Designing a minibinder against gluconokinase

Target, gluconokinase from Rhodobacterales (possibly one domain of the protein): MHPAIMVMGVSGSGKSTIGAGLANSIGARFLDGDDYHPPQNRAQMAAGQPLTDAMRWPWLDALGQAVQAARQDGPVVFACSALRKSYRDHLRAAVPGLRIAYLDAPRDVVLARLAQRQGHFMPASLLDSQYATLETPQNPTIAVRIDQPVAAIIAAIQRIV

Starting binder, 94 residues: QTEEEAAREALAAIEEFAEGLSPDARNSALDRLLDSAFSLTQEEFARNAEEVARELSGTKSKEQQYGFVRGMLFFQFGGPEAVEDLDEEEFLRQ

The predicted pose of the binder on its target:
């Protein structure tokens, strides 16, 4: 069975940039986990309402099913924040042999990266809920610091494909 | 208006929009805006921010949505020049 790689981390860690770049480098299909929310989750978020964990399981099931279908034809890379261990455990059950690439993104590094263009700082408070939610993975396939060039991050993850 | 005053106003507008959003809504907005931001043009980012603001507005007014879009552009693309082409009257008319 072809490999399946999840690129995970907080918002601003570069999951989409790294994930799409990795997929291109290894000839994999790239899937964005946010595309797999059922309409009811999208409606809940549009109404300003929180998602419950019960609403997350169908989302993660749909994502896992899409990954399994796509990996029949070649390697798959997908992006998903997957900030809690229970979400990661759910995806591991749905995707046998799932490889997890954790983008290790300390809060100050993310803020510095987002501020690079003009010296203005993105408000640090916007990231607080991300870091409050994050349960740092203990056994990822690889953890890669994001304070290095995108090409180096991709090359490091490519070694575990 | 000084650039420092403009930055404070941009921050206040973003914080006002974000006030009362659930953690899920806040995280969704950040994922959608920040993880591909460096690969988007200013115009593409603005349209993405507008879509995010509309989809996650809850009870937020169009003026609050405008403030959020303007504030995000200000910080992503480097201050007052980034928002010169964002027409408030046109935004509110939509």

The site on the target included a glycine-rich loop and the start of the next helix (S11 to T17), the region from R42 to R56, and the stretch from R113 to Q130. That stretch mixed the charged R113 and R117 with the aromatic H120 and F121 and the nonpolar L114, M122, P123 and L126.

All structures and outcomes below came from computation, not measurement. Each mutant was made from the working design, the best binder so far, and compared with it. The starting binder filled that role first, although it had no reliable pose on the target.

1. E3→Q/F38→I altered binder helices 1 and 2, where neither old residue had dependable contacts. With these changes applied, predicted binding was about the same, and they were not kept. Q3 grazed target H120 and I38 grazed target T17, R113 and Q116, apparently too lightly to help.

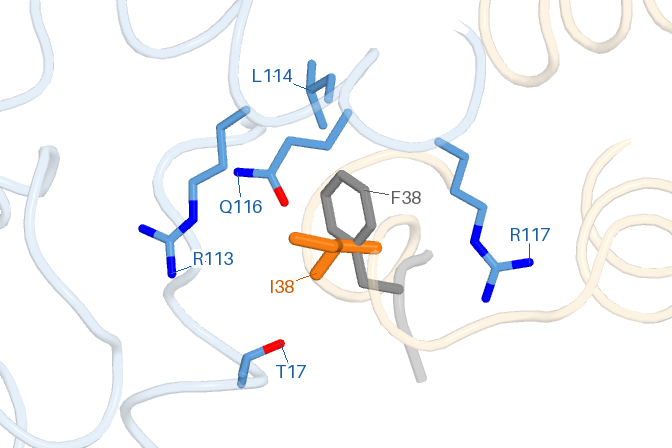
F38→I near target T17, R113, L114, Q116 and R117, with the old side chain gray, the new one orange and target residues blue. In every panel, a dashed line is a polar contact in that particular model; the discussion ignores those that don't recur across predictions.

2. Q76→G removed a side chain in binder helix 4 that had no known partner. This mutant was predicted to bind about as strongly as the working design and was set aside. Its pose remained uncertain, so simply removing the glutamine seemed to offer nothing.

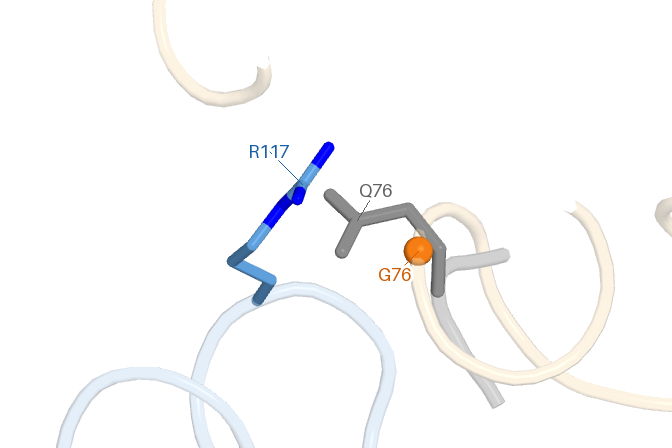
Q76→G with target R117.

3. L56→I exchanged isomers in binder helix 3, where the leucine could not be placed against the target. The modeled complex was essentially unaffected, and leucine stayed. There was still no trustworthy pose to interpret.

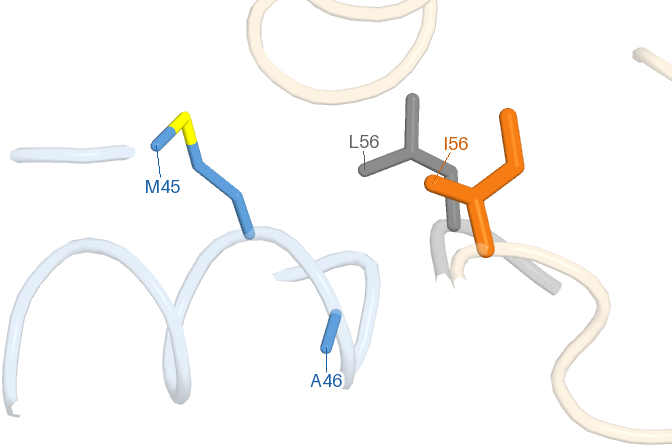
L56→I with target M45 and A46.

4. D31→Y replaced a small acid in binder helix 2, also without established contacts, with a large aromatic residue. Binding was presumably reduced, and the change was dropped. Neither version docked convincingly, so the contacts could not explain the decline.

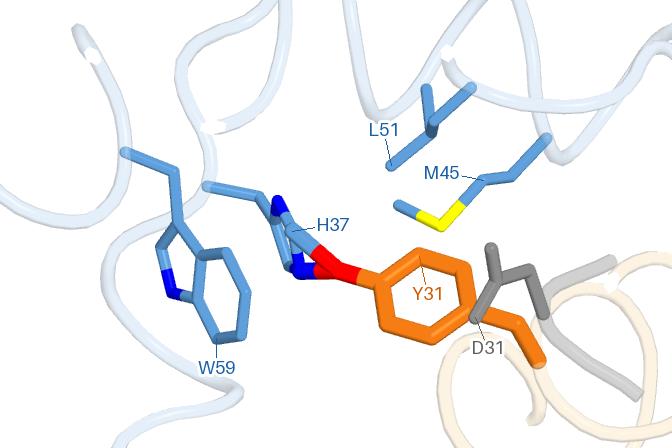
D31→Y with target H37, M45, L51 and W59, the old binder overlaid on the new pose.

5. E55→D/L56→I paired a shorter acid with the earlier isomer swap, at two helix 3 positions without assigned partners. Predicted binding was level with the working design, so neither change was retained. These conservative substitutions left the docking unresolved.

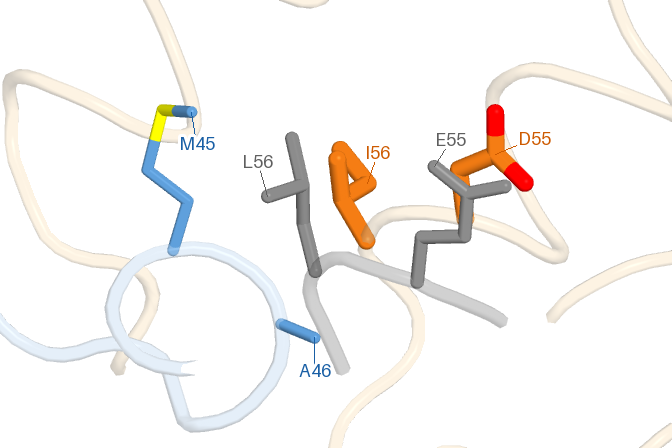
E55→D/L56→I with target M45 and A46.

6. Q76→L made the unplaced glutamine of helix 4 hydrophobic. When it was modeled, the complex was stabilized, and this mutant became the working design. L76 packed against target L114 and formed a backbone hydrogen bond to target R117. Since glycine had not helped, the gain probably came from adding a nonpolar anchor rather than from losing the amide.

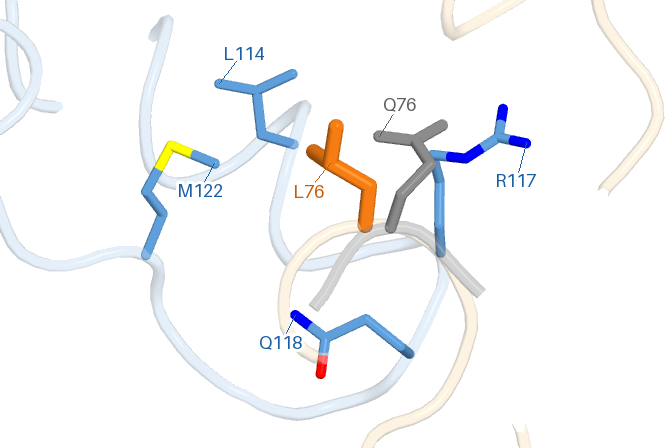
Q76→L with target L114, R117, Q118 and M122.

7. G79→T added a side chain to a binder loop residue that had brushed target H120. Predicted binding was maintained, and glycine stayed. T79 had no lasting contact, while binder F75 gained packing on target F121. Position 79 seemed peripheral.

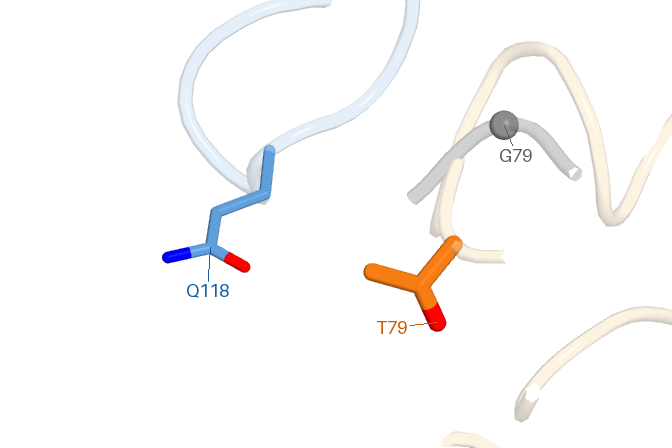
G79→T with target Q118, the old binder overlaid on the new pose.

8. F38→D replaced a residue that packed on target R113 and L114 and hydrogen-bonded to R117 through the backbone. This mutant was expected to bind about as well as the working design and was not adopted. D38 formed salt bridges with target R113 and R117, but binder L40 lost its backbone bond to R117, and binder R32 came near the like-charged target R42. The new charge pairs may have merely offset the losses.

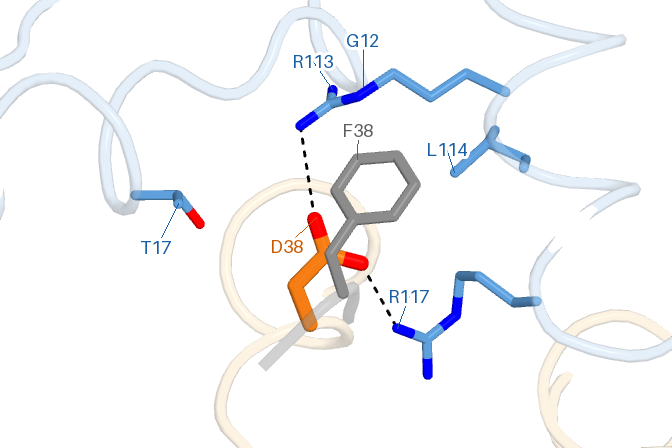
F38→D with target G12, T17, R113, L114 and R117.

9. N48→R put a positive charge at a helix 3 position with no steady target contact. The modeled complex was about as stable as before, and asparagine stayed. The arginine found no partner either, which probably explained the indifference.

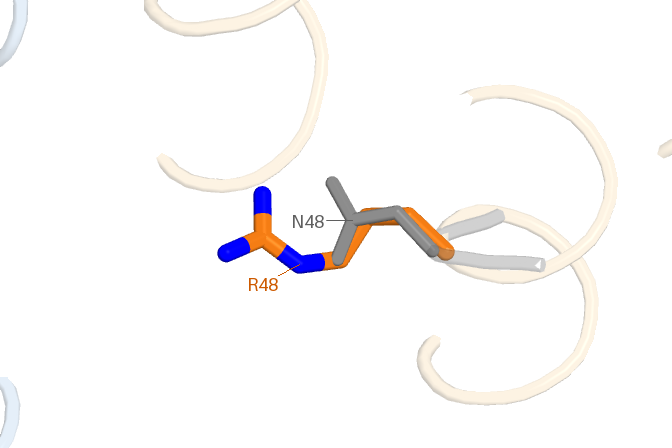
N48→R, with no target residue close enough to draw.

10. L30→M altered a helix 2 residue that lightly touched target S11, L126, S129 and Q130. Binding was presumably maintained, and the change was not kept. M30 only skimmed target S11 and L126, and binder F75 lost its packing on target M122. Either nonpolar side chain appeared acceptable here.

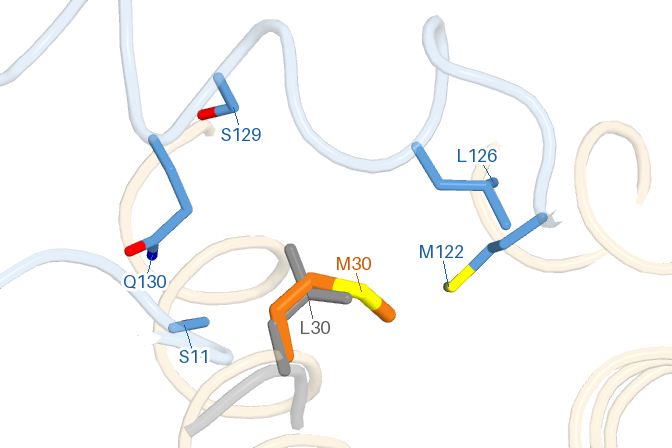
L30→M with target S11, M122, L126, S129 and Q130.

11. L11→K introduced a charge in helix 1, where leucine had packed on target P123 and L126. This mutant was predicted to bind more strongly and became the working design. K11 retained only the P123 contact, but binder A7 and E15 now packed on target H120 and P123 respectively, and binder D35 hydrogen-bonded to the backbone of target G14. Binder A37 and L40 lost their backbone bonds to target R117. The flexible lysine may have let helix 1 settle more favorably.

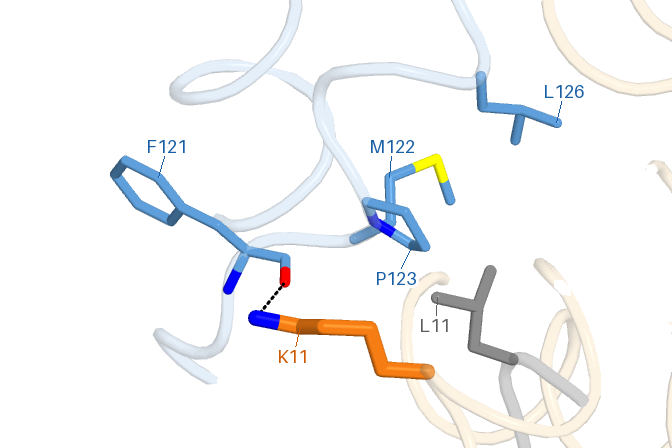
L11→K with target F121, M122, P123 and L126.

12. F45→Y added a hydroxyl to a helix 3 residue that did not steadily touch the target. The modeled complex was stabilized, and the change was carried forward. Y45 made no steady contact either, though binder A37 regained its backbone bond to target R117 and binder D35 lost packing on target K15. The effect was probably indirect, and the contacts did not clearly account for it.

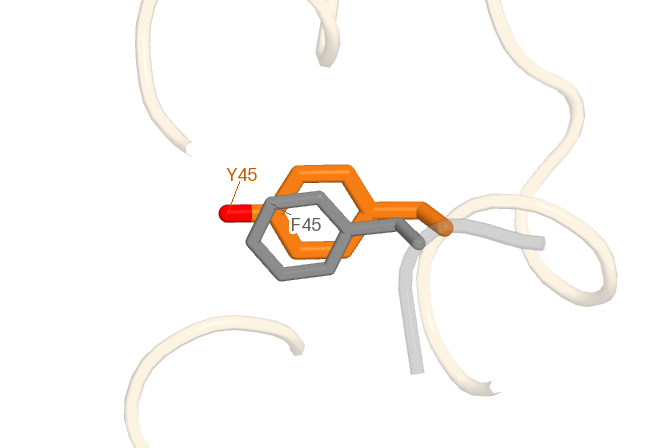
F45→Y, with no target residue near enough to show.

13. F74→L removed a helix 4 ring that packed on target H120. Predicted binding was greatly reduced, and phenylalanine stayed. The mutant no longer had a reliable pose. Leucine perhaps could not replace the broad ring against the histidine, or its support of the binder's own fold.

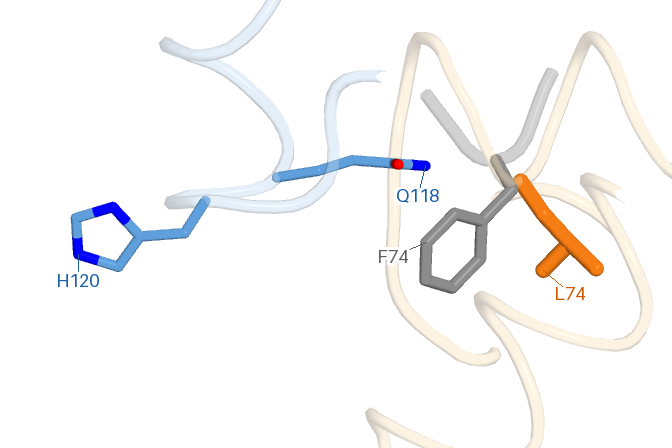
F74→L with target Q118 and H120.

14. K11→F placed a ring where the lysine had packed on target P123. This mutant was predicted to bind far more weakly than the working design and was discarded. F11 still met P123, but binder I14 lost target P123 and L126, and binder E15 lost P123. The rigid ring likely pushed its neighbors away, consistent with the slender lysine outperforming leucine too.

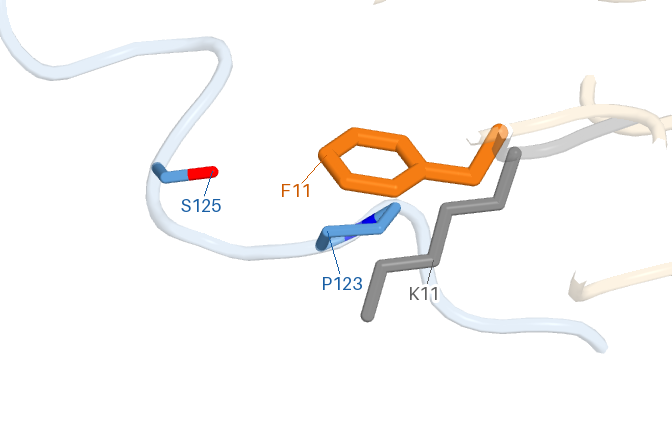
K11→F with target P123 and S125.

15. I14→L/R26→L altered two helices. I14 had packed on target P123 and L126, and R26 had hydrogen-bonded to the backbone of target S125. The modeled complex was stabilized, and the pair entered the working design. L14 kept both packing partners, L26 only grazed target L126, and binder S22 gained a hydrogen bond to the backbone of target Q49. Binder D24, N27 and L56 lost, respectively, packing on target P50, a hydrogen bond to Q130 and packing on M45. The binder may have shifted into a better fit, but neither change could be credited alone.

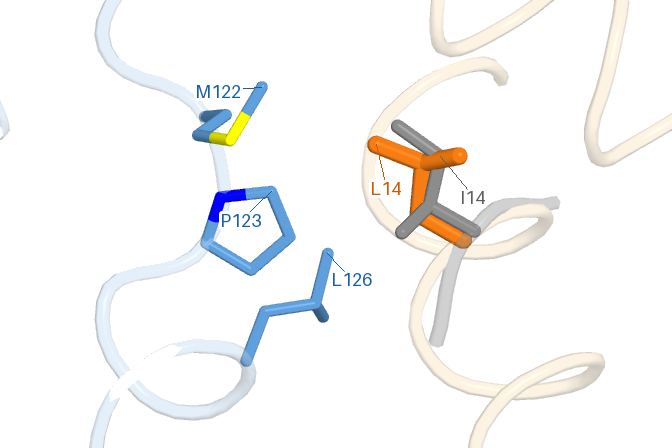
I14→L with target M122, P123 and L126.

16. L76→I moved the branch point of a side chain that packed on target L114 and M122, at a position with a backbone bond to R117. Binding was presumably reduced, and leucine stayed. I76 kept that bond but lost both packing contacts. Binder D35 lost its hydrogen bond to target K15 and its salt bridge with R113, and binder A37 lost its bond to R117. New packing by binder P23, L26 and D35 apparently did not compensate. Shape seemed to matter here as well as hydrophobicity.

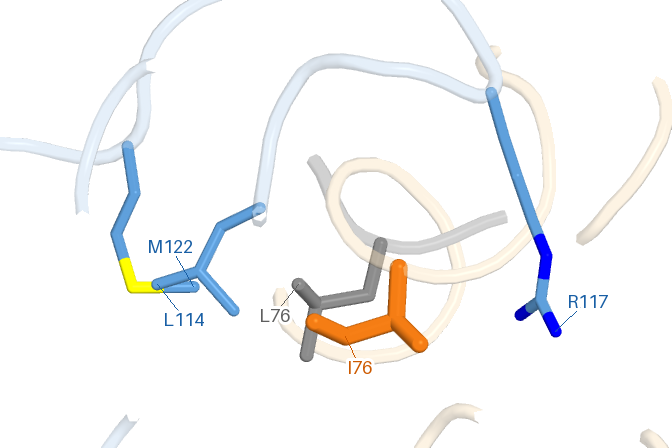
L76→I with target L114, R117 and M122.

The best design was mutant 15, carrying L11→K/I14→L/R26→L/F45→Y/Q76→L. It had a confidently modeled interface and was predicted to bind far better than the starting binder.

Final sequence: QTEEEAAREAKAALEEFAEGLSPDALNSALDRLLDSAFSLTQEEYARNAEEVARELSGTKSKEQQYGFVRGMLFFLFGGPEAVEDLDEEEFLRQ

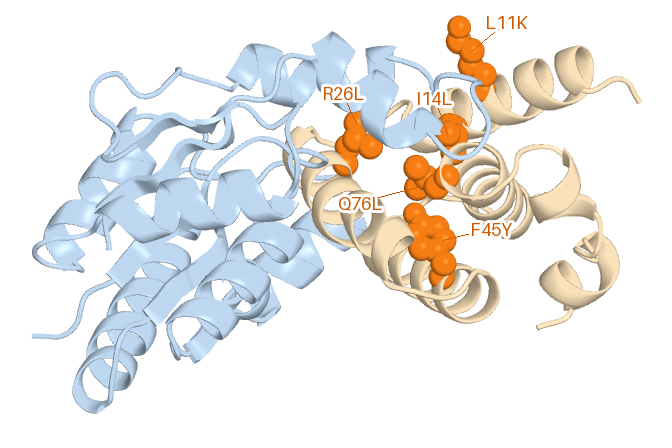
The final complex, with the target pale blue, the binder pale orange and side chains that differ from the start as orange spheres.

Overall, the predictions favored a binder that covered the target's stretch from L114 to L126. They preferred leucine at binder position 76 against target L114 and M122, an aromatic ring at 74 against H120, and a flexible lysine at 11 beside P123. Binder L14 covered target P123 and L126, while binder F75, never varied, spanned H120 to P123.

Helix 2 supplied acids for the target's positive charges, pairing binder D24 with R56, D31 with K15 and D35 with R113, though these pairs were not tested in the final pose. Binder position 38 accepted either a ring or an acid beside target R113, and the predictions favored tyrosine at 45 for unclear reasons. The changes at 30, 48 and 79 offered little. The choices to avoid were phenylalanine at 11, leucine at 74, anything tried other than leucine at 76 and, less certainly, tyrosine at 31.